# Changing a nanobody against a Parcubacteria sortase family protein

The target was a sortase family protein, possibly a single domain of it, from the unclassified Parcubacteria group.

Target sequence: MAASALAPIVSELPTKIEIPDISLAAVIVNPTTTDIPSLDEKLLKGVVRYPTSAKLGEDGNVVLFGHSSYLPVVKNQAYKTFNGIQKLAMGDVVTVYSSATAYTYRVRSVVEEKADDNTAIPLSVAGKVLTLVTCNSFGQKTDRFVVVADFVESHSVST

Starting nanobody, numbered sequentially along the chain: QVQLQESGGGLVQAGGSLRLSCAASGQTDSIYAMGWFRQAPGKEREFVALIILRLGLAYYADSVQGRFTISRDNAETTVYLQMNSLKPEDTAVYYCAAQDTTRRRGREDYDYWGQGTQVTVSS

The two are predicted to dock like this:
């Protein structure tokens, strides 16, 4: 008789994101505070996971913010971290890594939200969801692209 | 200082809908988040929903997820709670609350509170 083993609840911080279809690879930082100056500072270092959003492996919405810039040359490459996410389409693969695990997601939707759009992004959802958001500053309400993706599978990465 | 004024409460039949509004006045530029709590007779006040105004990020209690939607106006001085598929257990006084950016408190710490608006859901 096969005993049902209770799998441990997995909860891991993301460290890196890769989207091969748009040649995107970026480090992810995980600030622990929500004050705007601190969040904006972290946005200059890479992709920012919003502190109260879900972690990898949890039910809920992992919400990641990144800069996007149309300028051909920027002083800091972090300004282009999420360049191209608006080109994603349903079914495209997004991989988010922890130190030990690769989490694969498939894009469900890509939407441009105008600054006067009052729709809110839910921080909690049923299931395992990833949301990517372009962001100029956490203190400014600007037009942004929002990509929502659904979890598919995860597997251990080799050391 | 910030003052919060709720409106939109009332009596509604089960399965119905109601929309609450909360208007903020005073030094509203300092508001980080606005949200809703509720308290039924004999029960402790419970969290309902929160919106982070500038970012448009929303958080809901499990008991209202999928039925209630929080939103904001363009000026970010009014928030709305659209309540659909109402049940008798949603009957409560609903309070608007706001967090100030300069105090950087946890999600459950609110600096400003409204007076409350009664929502009654009949079966």
């Amino acid at each position: 008789m096969a005993a049902s083993a209770l799998a441990p609840i997995v909860s891991e911080l993301p460290t890196k994101i890769e989207i091969p279809d748009i040649s995107l690879a970026a480090v992810i930082v995980n600030p622990t505070t929500t004050d705007i100056p601190s969040l904006d500072e972290k946005l200059l270092k890479g992709v920012v996971r919003y502190p109260t959003s879900a972690k990898l492996g949890e039910d809920g919405n992992v919400v990641l913010f990144g800069h996007s810039s149309y300028l051909p040359v920027v002083k800091n490459q972090a300004y282009k971290t999420f360049n191209g996410i608006q080109k994603l389409a349903m079914g495209d693969v997004v991989t988010v890594y922890s130190s030990a695990t690769a989490y694969t997601y498939r894009v469900r939707s890509v939407v441009e939200e105008k600054a006067d759009d009052n729709t809110a992004i839910p921080l909690s959802v049923a299931g395992k969801v990833l949301t990517l958001v372009t962001c100029n500053s956490f203190g400014q309400k600007t037009d942004r692209f929002v990509v929502v993706a659904d979890f598919v599978e995860s597997h251990s990465v080799s050391t | 200082q910030v003052q919060l004024q709720e409106s939109g409460g009332g009596l509604v039949q089960a399965g119905g809908s109601l929309r609450l509004s909360c208007a903020a006045s005073g030094q509203t530029d300092s508001i980080y988040a606005m949200g809703w709590f509720r308290q039924a007779p004999g029960k402790e006040r419970e969290f309902v929903a929160l919106i982070i105004l500038r970012l448009g990020l929303a958080y809901y209690a499990d008991s209202v997820q999928g039925r209630f939607t929080i939103s904001r106006d363009n000026a970010e001085t009014t928030v709305y709670l659209q309540m659909n598929s109402l049940k008798p257990e949603d009957t409560a006084v609903y309070y608007c609350a706001a967090q100030d950016t300069t105090r950087r408190r946890g999600r459950e710490d609110y600096d400003y509170w409204g007076q409350g608006t009664q929502v009654t859901v009949s079966s």

All structures, and all verdicts on whether a change strengthened, weakened or preserved binding, were computed rather than measured.

## A to I at position 58, Y to N at position 59

The first variant changed two neighbors in the nanobody's CDR2 loop: A to I at position 58 and Y to N at position 59. A58 had formed backbone hydrogen bonds with the target's I121 and L123, while Y59 lay against L123 and S124.

For binding to the target, the pair was predicted to be beneficial, and it became the template, the design on which further changes were made. I58 kept the backbone bonds and added contact with the target's A120 and P122, and N59 hydrogen bonded to S124. Isoleucine suits an extended backbone and could cover that nonpolar patch, though either change may have supplied the gain.

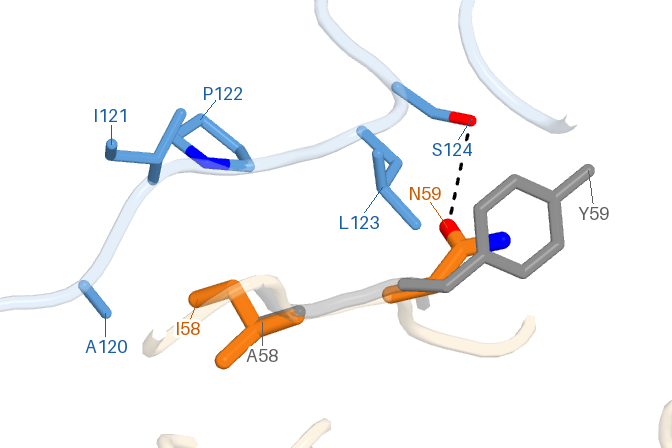
A to I at 58 and Y to N at 59 beside target residues A120 to S124, with old side chains gray, new ones orange and the target's residues blue. These views use one predicted model apiece and draw its polar contacts as dashes; the text counts only contacts that most of the models share.

## I to V at position 52, I to L at position 58

Next came I to V at position 52 and I to L at position 58. In the template, I52 rested on the target's Y50, and I58 on its A120 and P122.

In the model, these changes hurt binding badly and were discarded. V52 only grazed Y50. L58 kept the contacts of isoleucine, but the neighboring N59 lost its bond to the target's S124. Shortening residue 52 may have loosened the fit, although the altered branching at 58 could also have mattered.

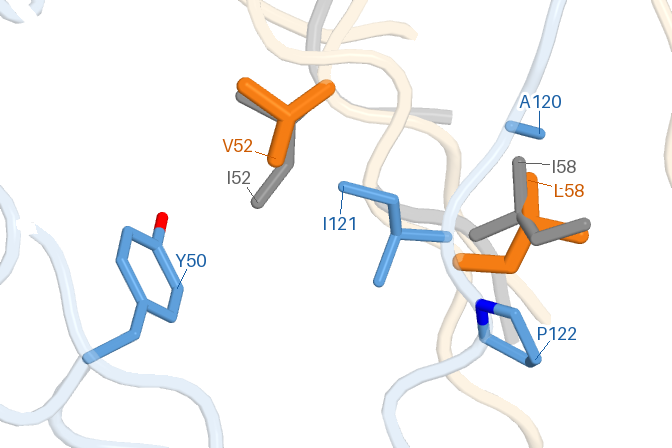
I to V at 52 and I to L at 58, with the target's Y50, A120, I121 and P122.

## Y to F at position 32, I to G at position 52

This variant combined Y to F at position 32, in CDR1, with I to G at position 52. Y32 had touched the target's I36 and hydrogen bonded to Y50, the same tyrosine that I52 leaned on.

Per the model, the pair probably impaired recognition of the target severely, so the template stayed. No reliable bound arrangement emerged. Removing both a hydroxyl and a hydrophobic side chain plausibly left the target's Y50 poorly held.

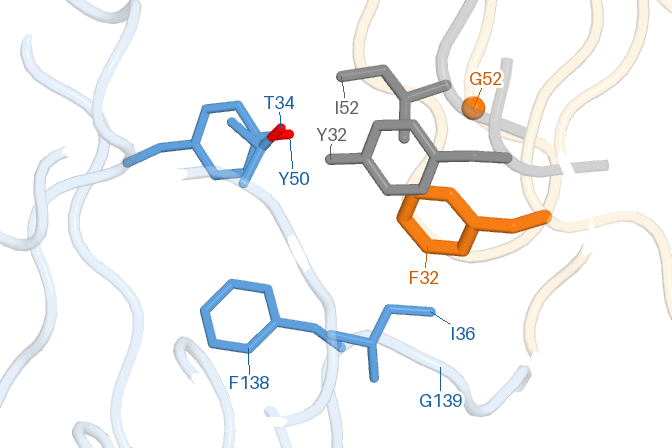
Y to F at 32 and I to G at 52, with target residues including T34, I36 and Y50.

## T to Y at position 101, R to L at position 104

In CDR3, the changes were T to Y at position 101 and R to L at position 104. T101 had no consistent partner, while R104 lay against the target's T33.

The modelled interface was plausibly far less stable afterward, and neither change was kept. Y101 reached the target's I36, but L104 found no lasting contact. Leucine may have been a poor match for the polar surface around T33, or the bulky tyrosine may have disturbed the loop.

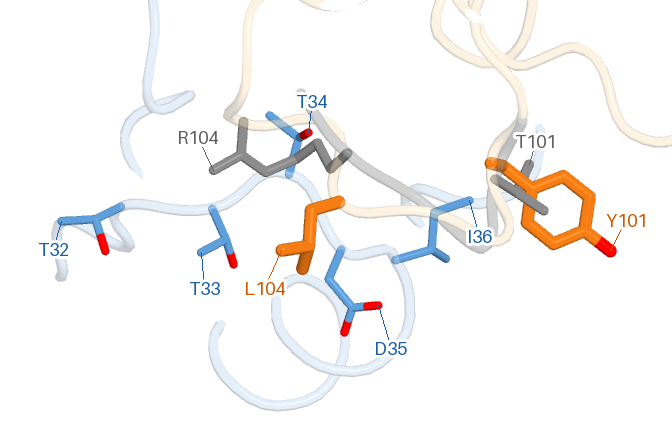
T to Y at 101 and R to L at 104, beside target residues T32 to I36.

## G to Y at position 56

Back in CDR2, the change was G to Y at position 56. Lacking a side chain, G56 had offered only a backbone hydrogen bond to the target's I121.

Predicted binding was higher, and this variant became the template. Y56 preserved the bond and spread across the target's N118, T119 and A120, while the nanobody's framework residue R72 lost its hydrogen bonds to N118 and T119. The broad ring apparently more than repaid that loss by covering surface that glycine could not.

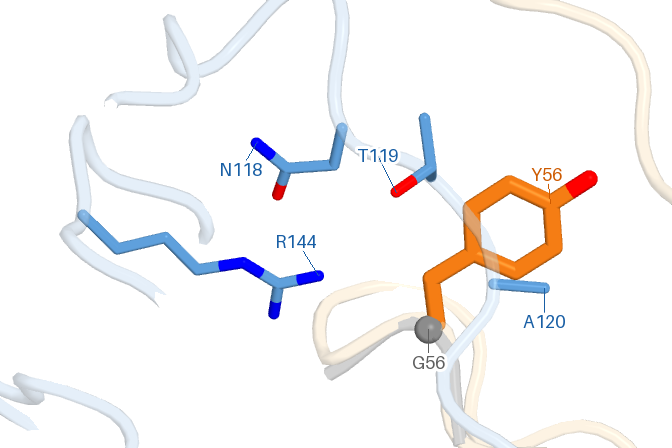
G to Y at 56, with the target's N118, T119, A120 and R144.

## T to D at position 102, R to P at position 107

Two CDR3 changes followed: T to D at position 102 and R to P at position 107. T102 had made no regular contact, and R107 had touched the target's T52.

The computed effect on binding was beneficial, and both changes entered the template. D102 met the target's P37, and P107 touched T34 as well as T52. Elsewhere, the nanobody's Y32 gained contact with T34, and its R54 hydrogen bonded to the backbone of G139. Proline may have stiffened the loop in a useful shape, though its share could not be separated from the aspartate's.

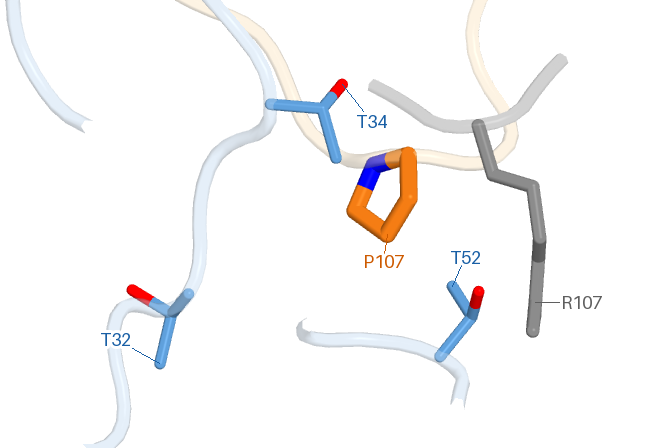
R to P at 107, with the target's T32, T34 and T52.

## Y to S at position 56

The next variant made the change Y to S at position 56, where the ring had covered the target's N118, T119 and A120.

Binding was evaluated computationally, and serine hurt it sharply, so tyrosine stayed. S56 kept the backbone bond to the target's I121 and touched A120 and K141, but no longer reached N118 or T119. The nanobody's L55 also traded the target's F65 for Y50. A hydroxyl on a short side chain seemed a poor substitute for the ring.

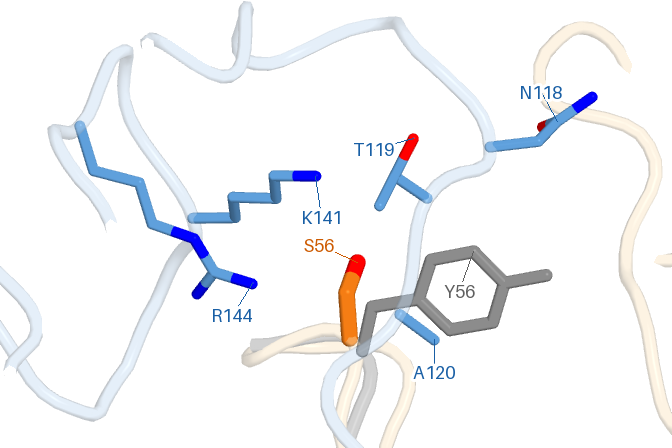
Y to S at 56, with the target's N118, T119, A120, K141 and R144.

## Y to G at position 56

Y to G at position 56 restored the starting residue in the current template, replacing the side chain that lay along the target's N118 to A120.

The model indicated that this probably impaired recognition greatly, and it was dropped. G56 retained only the backbone bond to I121. The nanobody's L55 again slipped off the target's F65, and its T101 lost a backbone bond to I36. The tyrosine may therefore have helped seat the wider interface.

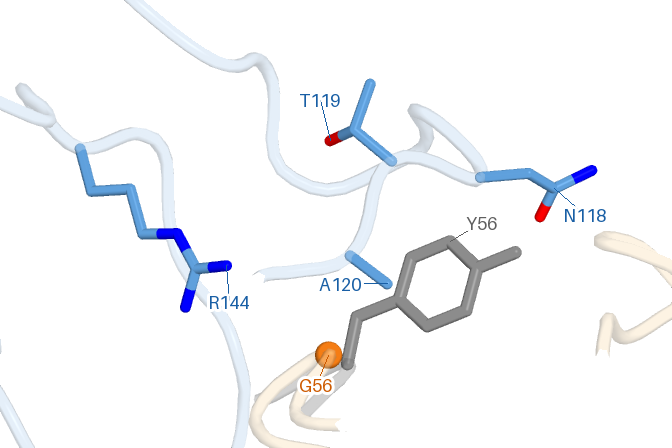
Y to G at 56, with the target's N118, T119, A120 and R144.

## G to F at position 106

In CDR3, the change was G to F at position 106. The glycine had only brushed the target's T32.

The predicted interface was plausibly much less stable, so the template was retained. F106 found no consistent partner, and the nanobody's T101, R105 and P107 lost links to the target's I36, T34 and T52, respectively. Glycine permits backbone angles that other residues resist, and the loop may have depended on them.

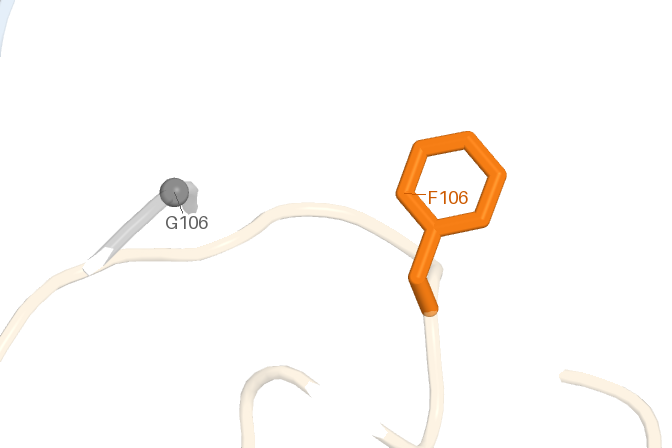
G to F at 106, with the old binder laid onto the new pose and no target residue near enough to draw.

## Y to Q at position 56

Another variant carried Y to Q at position 56, again replacing the ring that sat over the target's N118, T119 and A120.

Computed binding was lower, though the drop was smaller than with serine or glycine, and tyrosine remained. Q56 hydrogen bonded to the target's K141 and to the backbone of D117, N118 and T119. Its length may have recovered some of tyrosine's reach, but exposed hydrogen bonds compete with water and can be worth less than a well-seated ring.

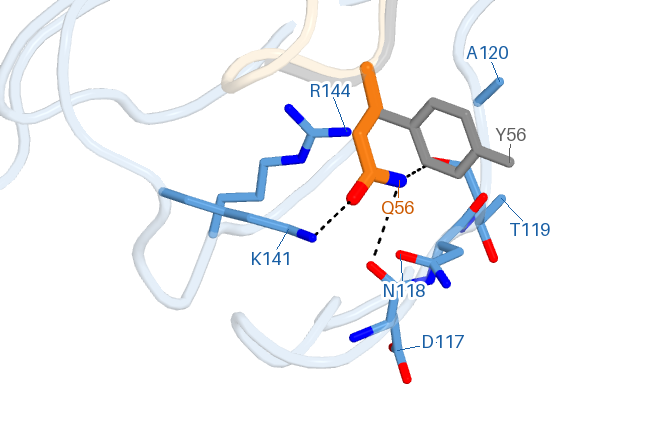
Y to Q at 56, with target residues D117 to A120, K141 and R144.

## T to V at position 101

T to V at position 101 swapped a hydroxyl for a methyl group. In this template, T101 touched the target's I36 and shared a backbone hydrogen bond with it.

For binding to the target, the change was predicted to be detrimental, and it was not kept. V101 made the same contacts, so these did not explain the result. The nanobody's R105 did lose its bond to the target's T34, hinting that the threonine hydroxyl helped organize CDR3.

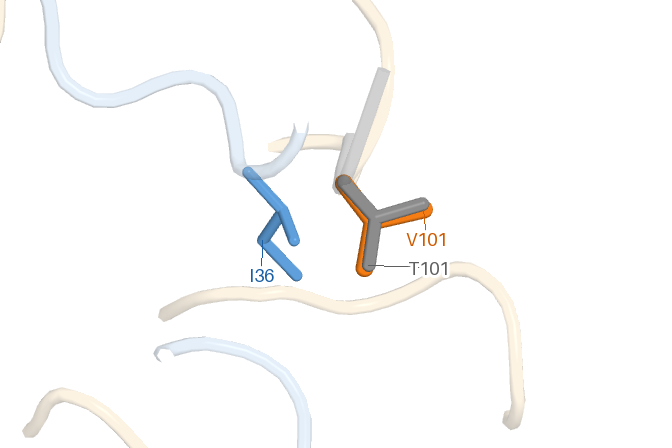
T to V at 101, beside the target's I36.

## L to T at position 57, R to G at position 105

This variant paired L to T at position 57 with R to G at position 105. L57 had nestled among the target's Y50, F65, I121 and L123, and R105 had hydrogen bonded to T34.

In the calculation, the pair hurt binding heavily and was set aside. The model could not place the nanobody with confidence. A smaller, polar threonine would be expected to fill that hydrophobic site poorly, but losing the arginine may also have contributed.

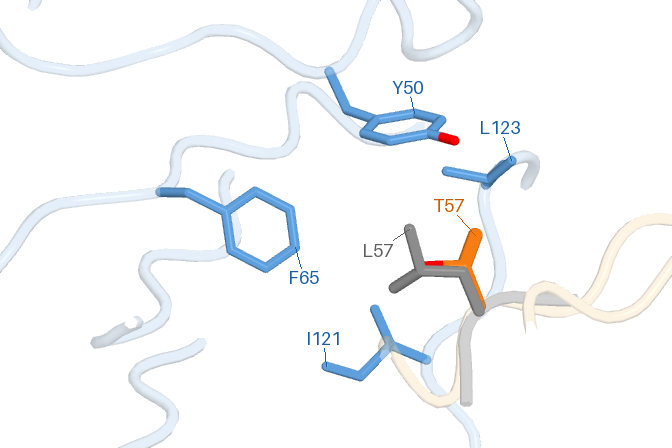
L to T at 57, with the variant laid onto the earlier design's pose beside the target's Y50, F65, I121 and L123.

## L to F at position 55, Y to T at position 56

Adjacent CDR2 residues changed together: L to F at position 55 and Y to T at position 56. L55 had contacted the target's F65 and F138, its backbone bonding to R144, while Y56 covered N118 to A120.

Per the model, recognition was probably much impaired, and the template stood. F55 kept leucine's contacts and added the target's Y50, whereas T56 fell short of N118. The other results at 56 made the missing tyrosine a likely cause, leaving the effect of phenylalanine unresolved.

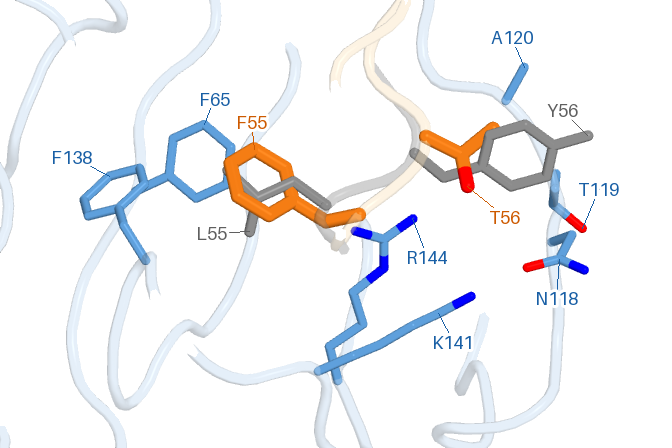
L to F at 55 and Y to T at 56, with target residues including F65, N118, T119, A120 and F138.

## P to Y at position 107

The next change was P to Y at position 107, where proline had touched the target's T34 and T52.

The modelled interface was plausibly less stable, so proline was kept. Y107 contacted only T52, as arginine had earlier. The nanobody's R104 gained a salt bridge to the target's D35, but R105 lost its bond to T34 and I52 came away from Y50. These shifts fitted the idea that proline held the loop in shape.

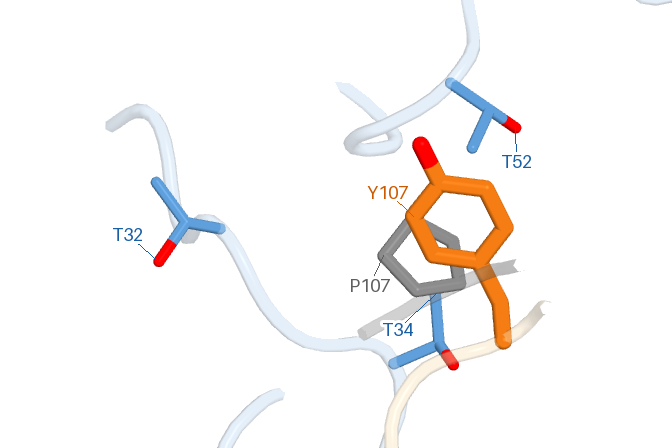
P to Y at 107, with the target's T32, T34 and T52.

## L to I at position 55

L to I at position 55 altered the branching of a side chain that sat against the target's F65 and F138.

Predicted binding held about steady, and the template kept leucine. I55 preserved both contacts and the backbone bond to the target's R144, and it also touched Y50. This aromatic patch seemed to accept either shape of hydrophobic side chain.

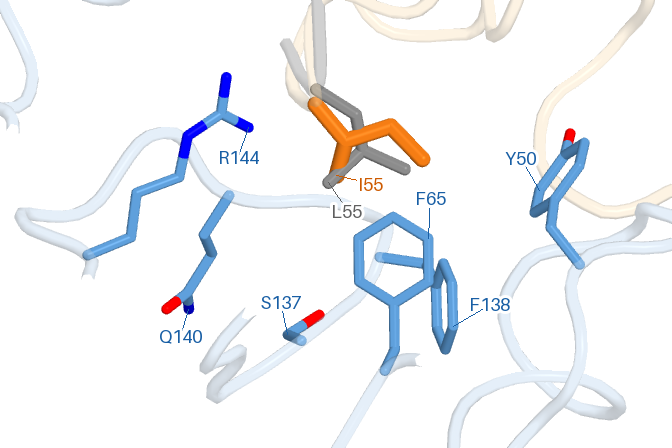
L to I at 55, with target residues including Y50, F65, F138 and R144.

## Y to G at position 56, I to A at position 58

Y to G at position 56 and I to A at position 58 returned both sites to their starting residues. Between them, Y56 and I58 had covered the target's N118, T119, A120 and P122.

The predicted effect on binding was strongly detrimental, and neither change was adopted. The backbone bonds to the target's I121 and L123 survived, but the side-chain contacts at both positions vanished. Backbone pairing alone appeared insufficient, although glycine had already been so costly by itself that alanine's share was unclear.

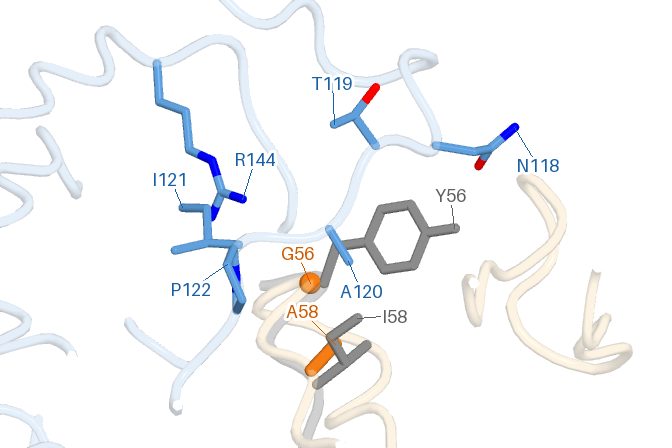
Y to G at 56 and I to A at 58, with target residues N118 to P122 and R144.

## What the predictions favor for this target

The best design carried Y56, I58, N59, D102 and P107. It had a confidently modelled interface and was predicted to bind far better than the starting nanobody.

Final sequence: QVQLQESGGGLVQAGGSLRLSCAASGQTDSIYAMGWFRQAPGKEREFVALIILRLYLINYADSVQGRFTISRDNAETTVYLQMNSLKPEDTAVYYCAAQDTDRRRGPEDYDYWGQGTQVTVSS

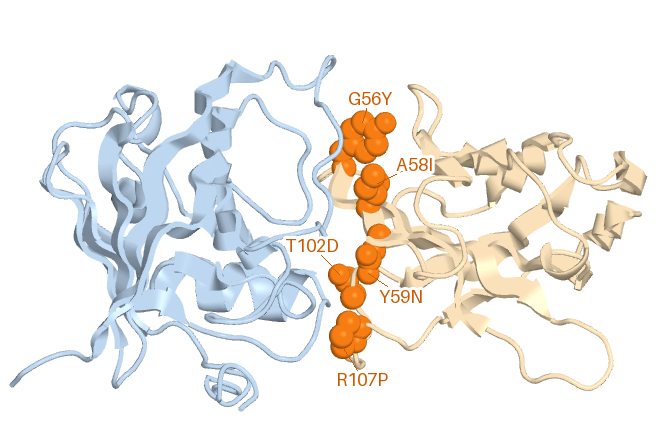
The whole final complex, with the target pale blue, the binder pale orange and side chains that differ from the start as orange spheres.

The predictions favored a CDR2 that paired its backbone with the target's I121 and L123 and covered the surrounding surface with side chains. The clearest preference was at nanobody position 56, where tyrosine across the target's N118 to A120 beat every smaller residue tried. At 55, either leucine or isoleucine suited the target's F65 and F138. Support for hydrophobic I52, L57 and I58, and for hydrogen bonding Y32 and N59, came only from paired changes. Together these residues engaged the target's Y50, F65 and A120 to S124.

In CDR3, which met the target's T33 to P37 and T52, the predictions favored a shape that kept R105 bonded to T34, with threonine at 101, glycine at 106 and proline at 107. D102 and R104 added contacts but were never changed alone. The changes to avoid were shrinking the side chains around the target's Y50 and N118 to A120, and putting aromatic rings at nanobody positions 106 or 107.